Mutating a nanobody against a Helicobacter HicA toxin

The target was a type II toxin-antitoxin system HicA family toxin from Helicobacter.

Target sequence: MNPEKATNCKEIRKILKEALHDNKDLNLYLESGGKHAKLIGRGYFLTIPSSPSDRKSVKNFEKELTEFIKKLRENRIVHEAHG

Starting nanobody, numbered sequentially along the chain: QVQLQESGGGLVQPGSSLRLSCAASGFTFSKYSMHWVRQAPGKGPEWVSIISSDGKYINYATSVKGRFSISRDNPSKTLYLQMNSLRPEDSAVYYCARLEDTDRTRVVPPVDESYRGQGTQVTVSS

Folding the sequences together gives this model.
Amino acid sequence: MNPEKATNCKEIRKILKEALHDNKDLNLYLESGGKHAKLIGRGYFLTIPSSPSDRKSVKNFEKELTEFIKKLRENRIVHEAHG
Amino acid sequence: QVQLQESGGGLVQPGSSLRLSCAASGFTFSKYSMHWVRQAPGKGPEWVSIISSDGKYINYATSVKGRFSISRDNPSKTLYLQMNSLRPEDSAVYYCARLEDTDRTRVVPPVDESYRGQGTQVTVSS
């Protein structure tokens, strides 16, 4: 899995590389799953923005990634509506 | 159109083994992570296991780790779940599921029938 193939955004690539390095114990991986790449852990995923247009989008992704990892470590993934 | 068909369930005694199979068609099987999800009566769906498209990344729910083994054969488009040391709490309908194609940032185990089969019943009882 290759962060360079998941997104065109250099800031998100850096965030992903750091998260993968710091959380090797979670067996996270990146995979194409249709329109956007996904970061996958324990049967749940986080969608990766391919070309975010502003800093707000990058900050939102970083927040979502932090929450995703936190939930995986707490072993408590809240069910969300499919949409 | 995603088509998945689970098989291999049955009625067995505690401590028994079963091997589930899932035949896939209607999508490029080798491009997607695949899941097993189970649903017991009166409960919501519970994620069981995942395997990446190339088979390099595998994970299990803590309740089945060490007892269940997921595998795939990409040439035959088939997903497997070997279930050993079965317990009564493993009784459920087991669904084979493909990773959902959604824009959402987080998704629980898929409950949308567009990405899963009809299921195979596993019943463990004395």

All structures and binding effects described here were computed with a model, not measured.

Round 1 changed the binder's tyrosine 57 to alanine in CDR2 and aspartate 101 to asparagine in CDR3. Tyr57 had rested against target Tyr29, while Asp101 had grazed the target loop from Gly33 to Lys35. Predicted binding fell sharply below that of the starting design, which remained the reference, the best design so far. The variant could not be placed reliably, but losing the aromatic contact was a plausible cause.

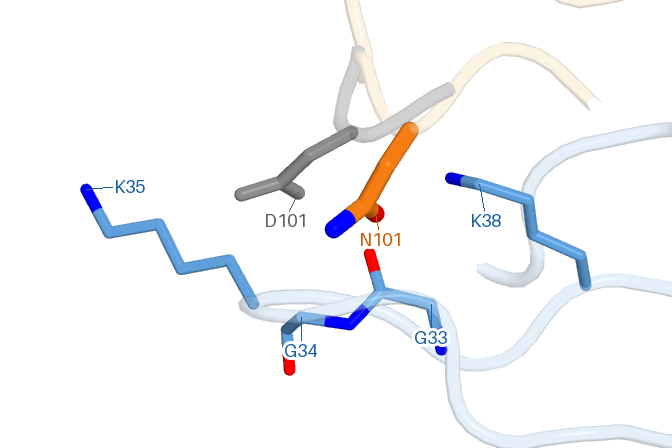
Aspartate 101 to asparagine near target Gly33, Gly34, Lys35 and Lys38, with the old side chain gray, the new one orange and target residues blue. Here and below, any dashes link polar atoms that lie close in one sampled model; a bond that most other predictions lack is treated as absent in the text.

Round 2 changed tyrosine 57 to aspartate and asparagine 59 to aspartate. Tyr57 had contacted target Tyr29, and Asn59 had brushed target Leu26, Asn27 and Arg42. Relative to the reference, modelled binding deteriorated greatly. No dependable complex emerged, though a short, charged side chain would be a poor substitute for a ring lying against another ring.

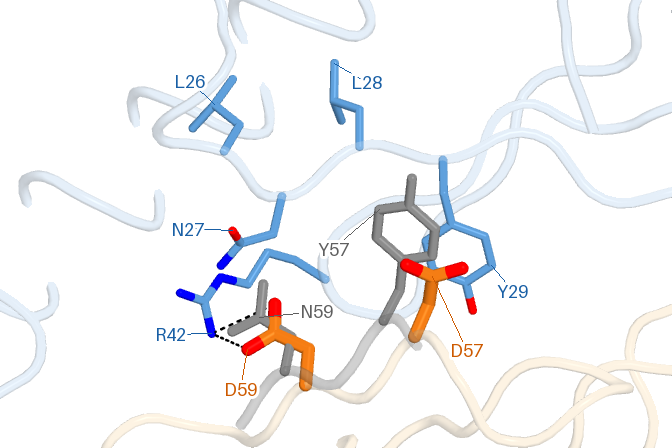
Tyrosine 57 to aspartate and asparagine 59 to aspartate near target Asn27, Tyr29 and Arg42.

Round 3 changed threonine 102 to valine and arginine 104 to serine in CDR3. Thr102 had leaned on target Phe45, while Arg104 had touched target His82 and made a backbone hydrogen bond to target Thr47. This form was predicted to perform worse than the reference. Its placement was uncertain, so contacts could not explain the loss.

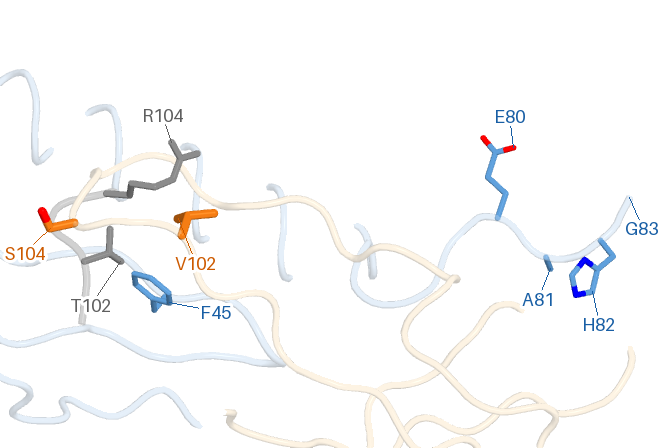
Threonine 102 to valine and arginine 104 to serine near target Phe45 and His82.

Round 4 combined serine 52 to histidine in CDR2 with aspartate 101 to asparagine. Ser52 had sat against target Tyr29, and Asp101 at the edge of the target's Gly33 loop. The expected effect on affinity was strongly detrimental. There was no trustworthy structure to inspect. Histidine may have crowded Tyr29, but the asparagine, shared with round 1, was also suspect.

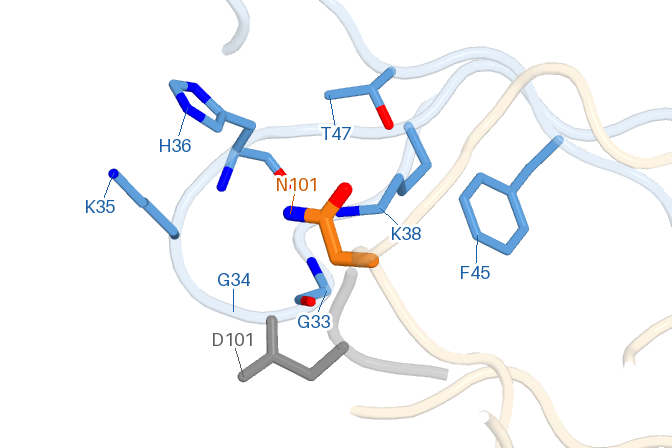
Aspartate 101 to asparagine near target Gly34, Lys35 and Lys38, with the variant laid onto the earlier design's pose.

Round 5 changed tyrosine 57 to methionine and arginine 104 to isoleucine, replacing side chains that had met target Tyr29 and His82, respectively. The pair made the nanobody a poorer predicted binder than the reference. The binding geometry was unresolved, but flexible methionine may have replaced the flat ring imperfectly.

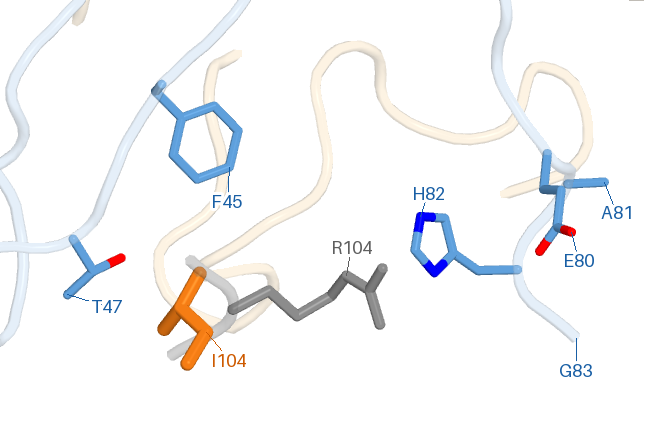
Arginine 104 to isoleucine near target Phe45, Thr47 and His82.

Round 6 changed glutamate 100 to arginine and proline 110 to valine in CDR3. Glu100 had hydrogen-bonded to target His82, while Pro110 had made no lasting contact. This binder was predicted to engage the target far more tightly than the reference did, and it became the new reference.

The nanobody shifted on the target. Val110 lay against target Gly43 and Tyr44 and formed a backbone-to-backbone hydrogen bond with Gly43, whereas Arg100 only skimmed target Lys38 and Phe45. Binder Tyr60 and Thr105 gained hydrogen bonds to target Arg42 and Thr47, respectively, and binder Arg104 left target His82. Proline has no backbone amide hydrogen to donate, so valine may have let CDR3 pair better with the target's backbone.

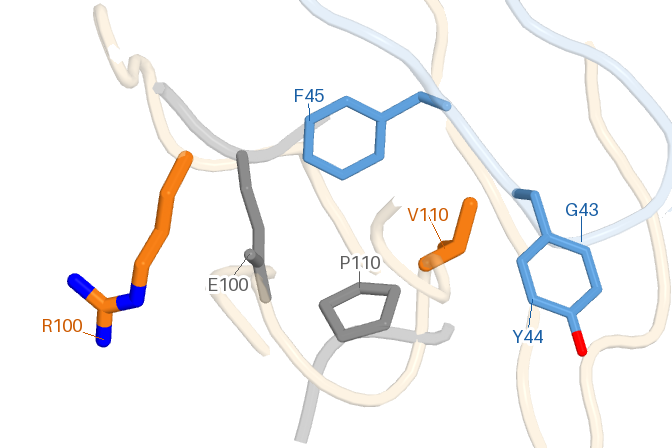
Proline 110 to valine and glutamate 100 to arginine with target Gly43, Tyr44 and Phe45, the old binder laid onto the new pose.

Round 7 changed aspartate 101 to phenylalanine and arginine 104 to isoleucine. In the new pose, Asp101 had touched target Gly34, hydrogen-bonded to the backbone of Lys35 and formed a salt bridge with Lys38. Arg104 had scarcely reached target Thr47. Predicted binding stayed about level, and the reference was kept. Phe101 lay against target Lys35 and His36, while Ile104 remained peripheral. The new packing may have offset the lost polar bonds.

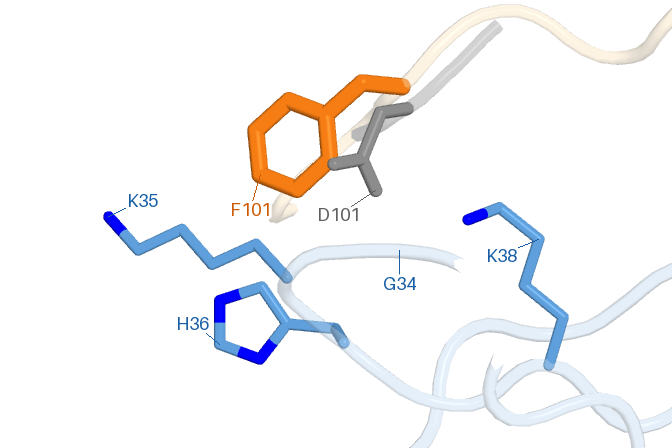
Aspartate 101 to phenylalanine near target Gly34, Lys35, His36 and Lys38.

Round 8 changed isoleucine 50 to leucine in CDR2 and returned arginine 100 to glutamate. Ile50 had pressed on target Ile40, and Arg100 had grazed target Lys38 and Phe45. Modelled binding persisted essentially unchanged, so the reference stood. Both new residues touched the same partners only lightly. Tolerance of a charge reversal at position 100 suggested that Val110 had supplied most of the gain in round 6.

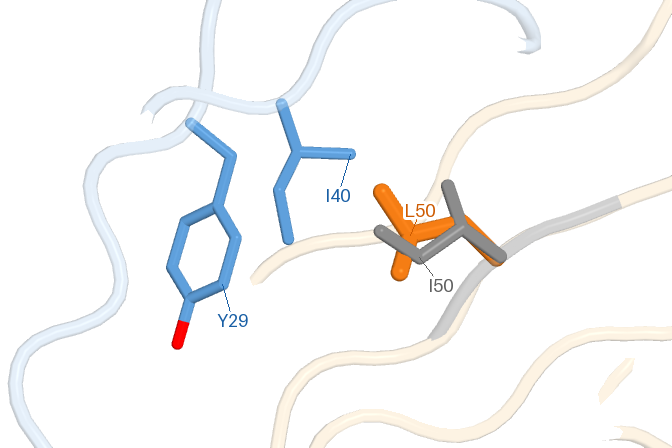
Isoleucine 50 to leucine near target Tyr29 and Ile40.

Round 9 changed valine 107 to isoleucine and valine 108 to alanine in CDR3. Val107 had nestled between target Tyr44 and the helix bearing Glu64, Glu67, Phe68 and Lys71. Val108 had rested on target Phe45 and paired with its backbone. This form performed worse than the reference in the prediction. Ala108 kept both interactions, but Ile107 lost the Tyr44 contact and a backbone hydrogen bond to Glu64. Isoleucine may have been too bulky, although alanine's smaller surface could also have contributed.

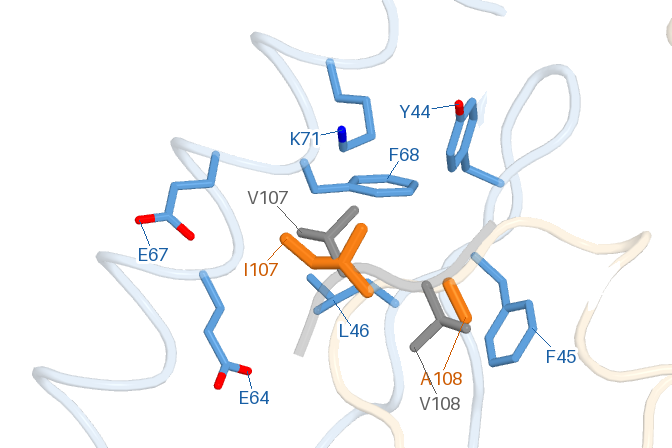
Valine 107 to isoleucine and valine 108 to alanine near target Tyr44, Phe45, Glu64 and Phe68.

Round 10 changed leucine 99 to tryptophan and aspartate 101 to glutamine in CDR3. Leu99 had fitted against target Lys38, Ile40 and Phe45, beside Asp101's salt bridge. The computed effect on affinity was detrimental. Trp99 gained a hydrogen bond to target Glu31 but left Ile40, and Gln101 held only a hydrogen bond to Lys38. The new bond apparently did not repay the lost hydrophobic fit and charge pairing.

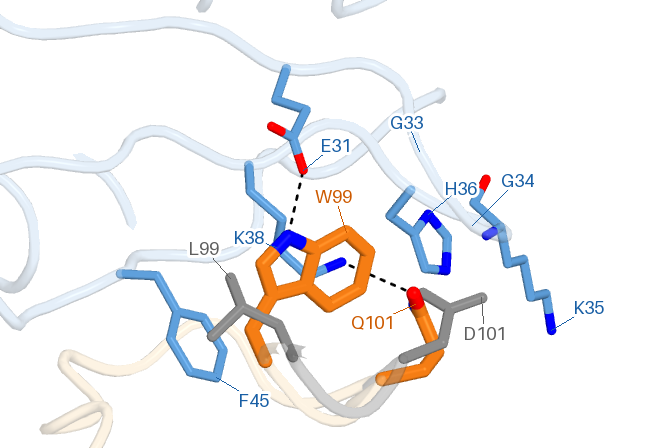
Leucine 99 to tryptophan and aspartate 101 to glutamine near target Glu31, Lys38 and Phe45.

Round 11 changed tyrosine 57 to isoleucine and, in CDR3, proline 109 to isoleucine. Tyr57 had lain against target Asn27 and Tyr29 and hydrogen-bonded to the Asn27 backbone, while Pro109 had touched target Tyr44. The result was a poorer predicted binder than the reference. Ile109 kept Tyr44 and Ile57 kept Tyr29, but the hold on Asn27 disappeared. Every replacement of Tyr57 had accompanied a loss, suggesting that tyrosine mattered, although it was never mutated alone.

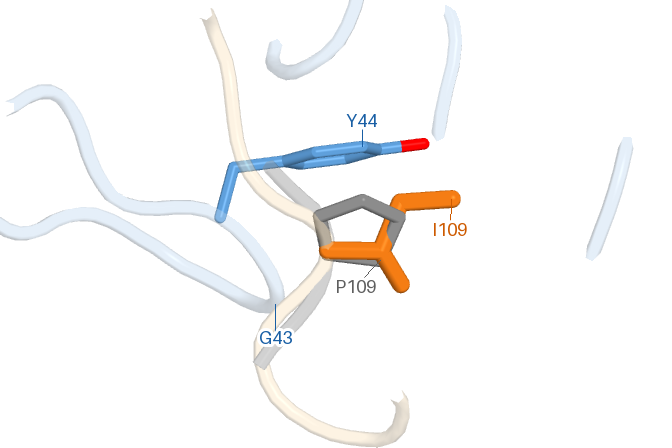
Proline 109 to isoleucine near target Gly43 and Tyr44.

Round 12 changed lysine 31 to leucine in CDR1 and glutamate 113 to glutamine in CDR3. Lys31 had brushed target Glu31 and Gly33, and Glu113 had leaned on target Phe45. This binder was expected to engage the target about as tightly as the reference, which was retained. Leu31 remained marginal and Gln113 still met Phe45, so neither charge seemed important.

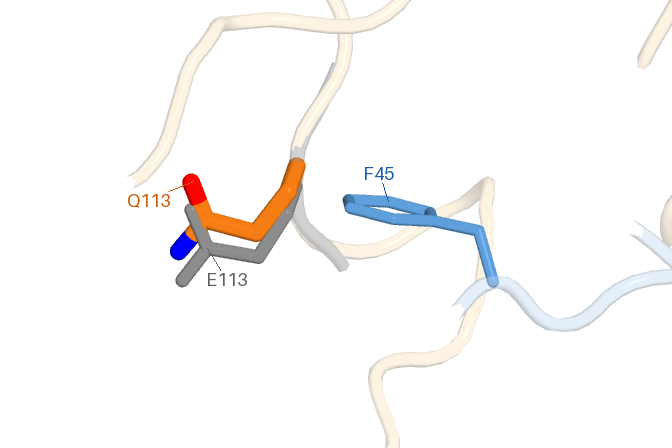
Glutamate 113 to glutamine beside target Phe45.

Round 13 changed histidine 35 to valine in CDR1 and arginine 106 to asparagine in CDR3. His35 had just reached target Ile40, and Arg106 had rested against target Glu64. Predicted binding dropped steeply. No reliable complex was available to explain why. Removing a positive charge near Glu64 or disturbing the support beneath the binder's loops could have been responsible.

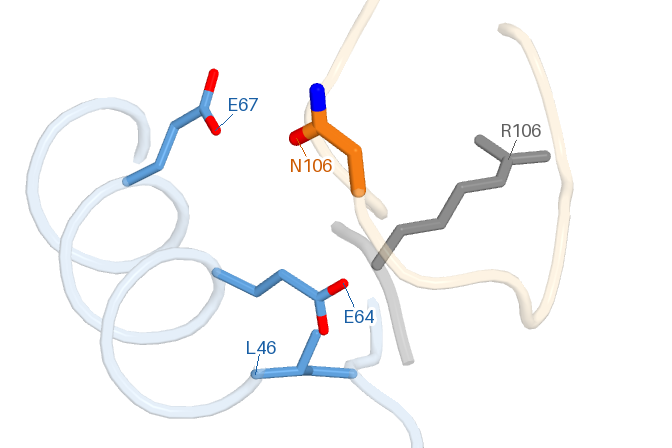
Arginine 106 to asparagine near target Leu46, Glu64 and Glu67.

Round 14 changed serine 33 to lysine in CDR1 and serine 52 to arginine. Ser33 had hydrogen-bonded to target Glu31 through both backbone and side chain, and Ser52 had abutted target Tyr29. Modelled binding deteriorated severely. The variant found no convincing placement. Long side chains probably did not fit where the serines had approached so closely, even with a negative charge nearby.

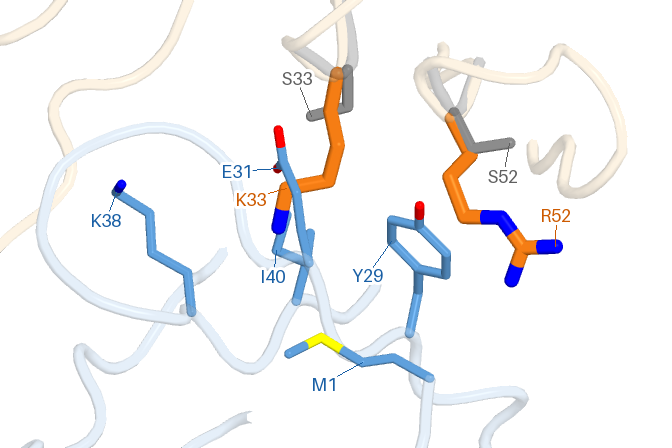
Serine 33 to lysine and serine 52 to arginine near target Tyr29 and Glu31, with the variant laid onto the earlier design's pose.

Round 15 changed tyrosine 32 to phenylalanine in CDR1 and threonine 102 to valine. Tyr32 had covered target Gly33 and Gly34, while Thr102 had touched target Phe45 and made a backbone hydrogen bond to Thr47. This form was predicted to perform better than the reference and replaced it. Both new residues kept those contacts, and binder Thr105 moved from target Pro49 to Leu46 and Glu64. A methyl in place of threonine's hydroxyl may have suited Phe45. The same mutation had accompanied a loss in round 3, but with a different partner and before the pose shifted.

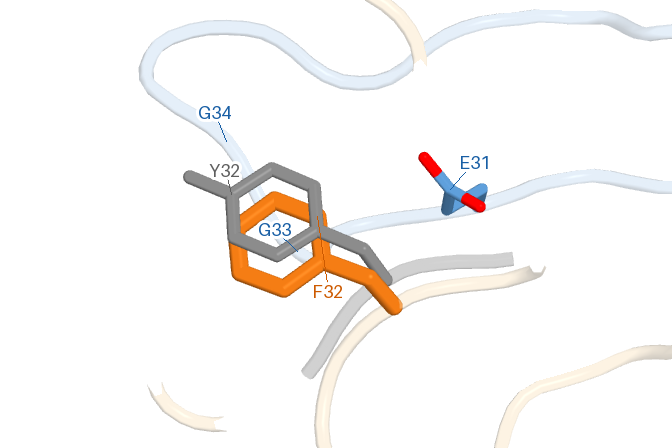
Tyrosine 32 to phenylalanine near target Glu31, Gly33 and Gly34.

Round 16 returned phenylalanine 32 to tyrosine and changed arginine 106 to lysine. Phe32 had covered target Gly33 and Gly34, and Arg106 had lightly touched target Phe45, Leu46 and Glu64. No clear effect on affinity was predicted, and the reference stayed. Tyr32 covered the same glycines, and Lys106 settled against Glu64. The apparent indifference to the ring's hydroxyl pointed tentatively to Val102 as the source of the preceding gain.

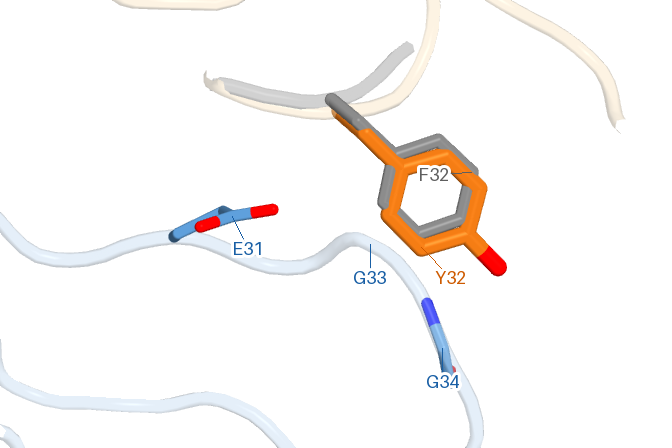
Phenylalanine 32 to tyrosine near target Glu31, Gly33 and Gly34.

The best design came from round 15 and was predicted to bind far better than the start. It carried tyrosine 32 to phenylalanine, glutamate 100 to arginine, threonine 102 to valine and proline 110 to valine.

Final sequence: QVQLQESGGGLVQPGSSLRLSCAASGFTFSKFSMHWVRQAPGKGPEWVSIISSDGKYINYATSVKGRFSISRDNPSKTLYLQMNSLRPEDSAVYYCARLRDVDRTRVVPVVDESYRGQGTQVTVSS

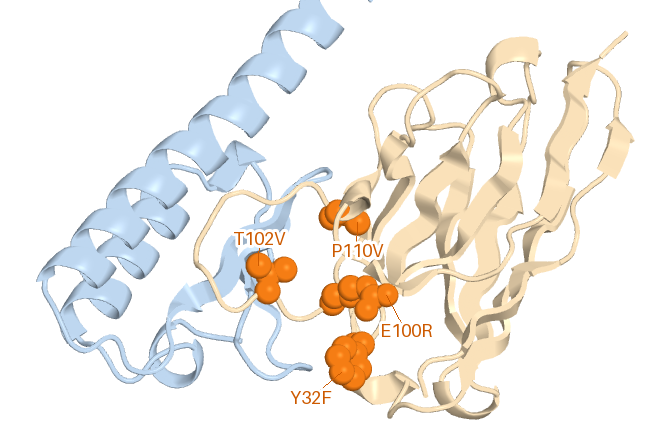
The whole final complex, with the target pale blue, the binder pale orange and side chains that differ from the start as orange spheres.

The predictions favored a CDR3 running along the target strand from Tyr44 to Thr47, with backbone hydrogen bonds from binder positions 102, 108 and 110. Modest hydrophobic side chains suited this surface and its surroundings: leucine at 99 and valine at 102, 107, 108 and 110. Elsewhere on the binder, they favored tyrosine at 57, small serines at 33 and 52, an aromatic ring at 32 and probably a positive charge at 106. Position 101 accepted either a salt-bridging aspartate or a packing phenylalanine, while 31, 100 and 113 tolerated changes in charge.

The changes to avoid were proline at 110, loss of the tyrosine at 57, and extra bulk at 33, 52, 99 or 107. Because mutations always came in pairs, each of these single-position preferences remained an inference.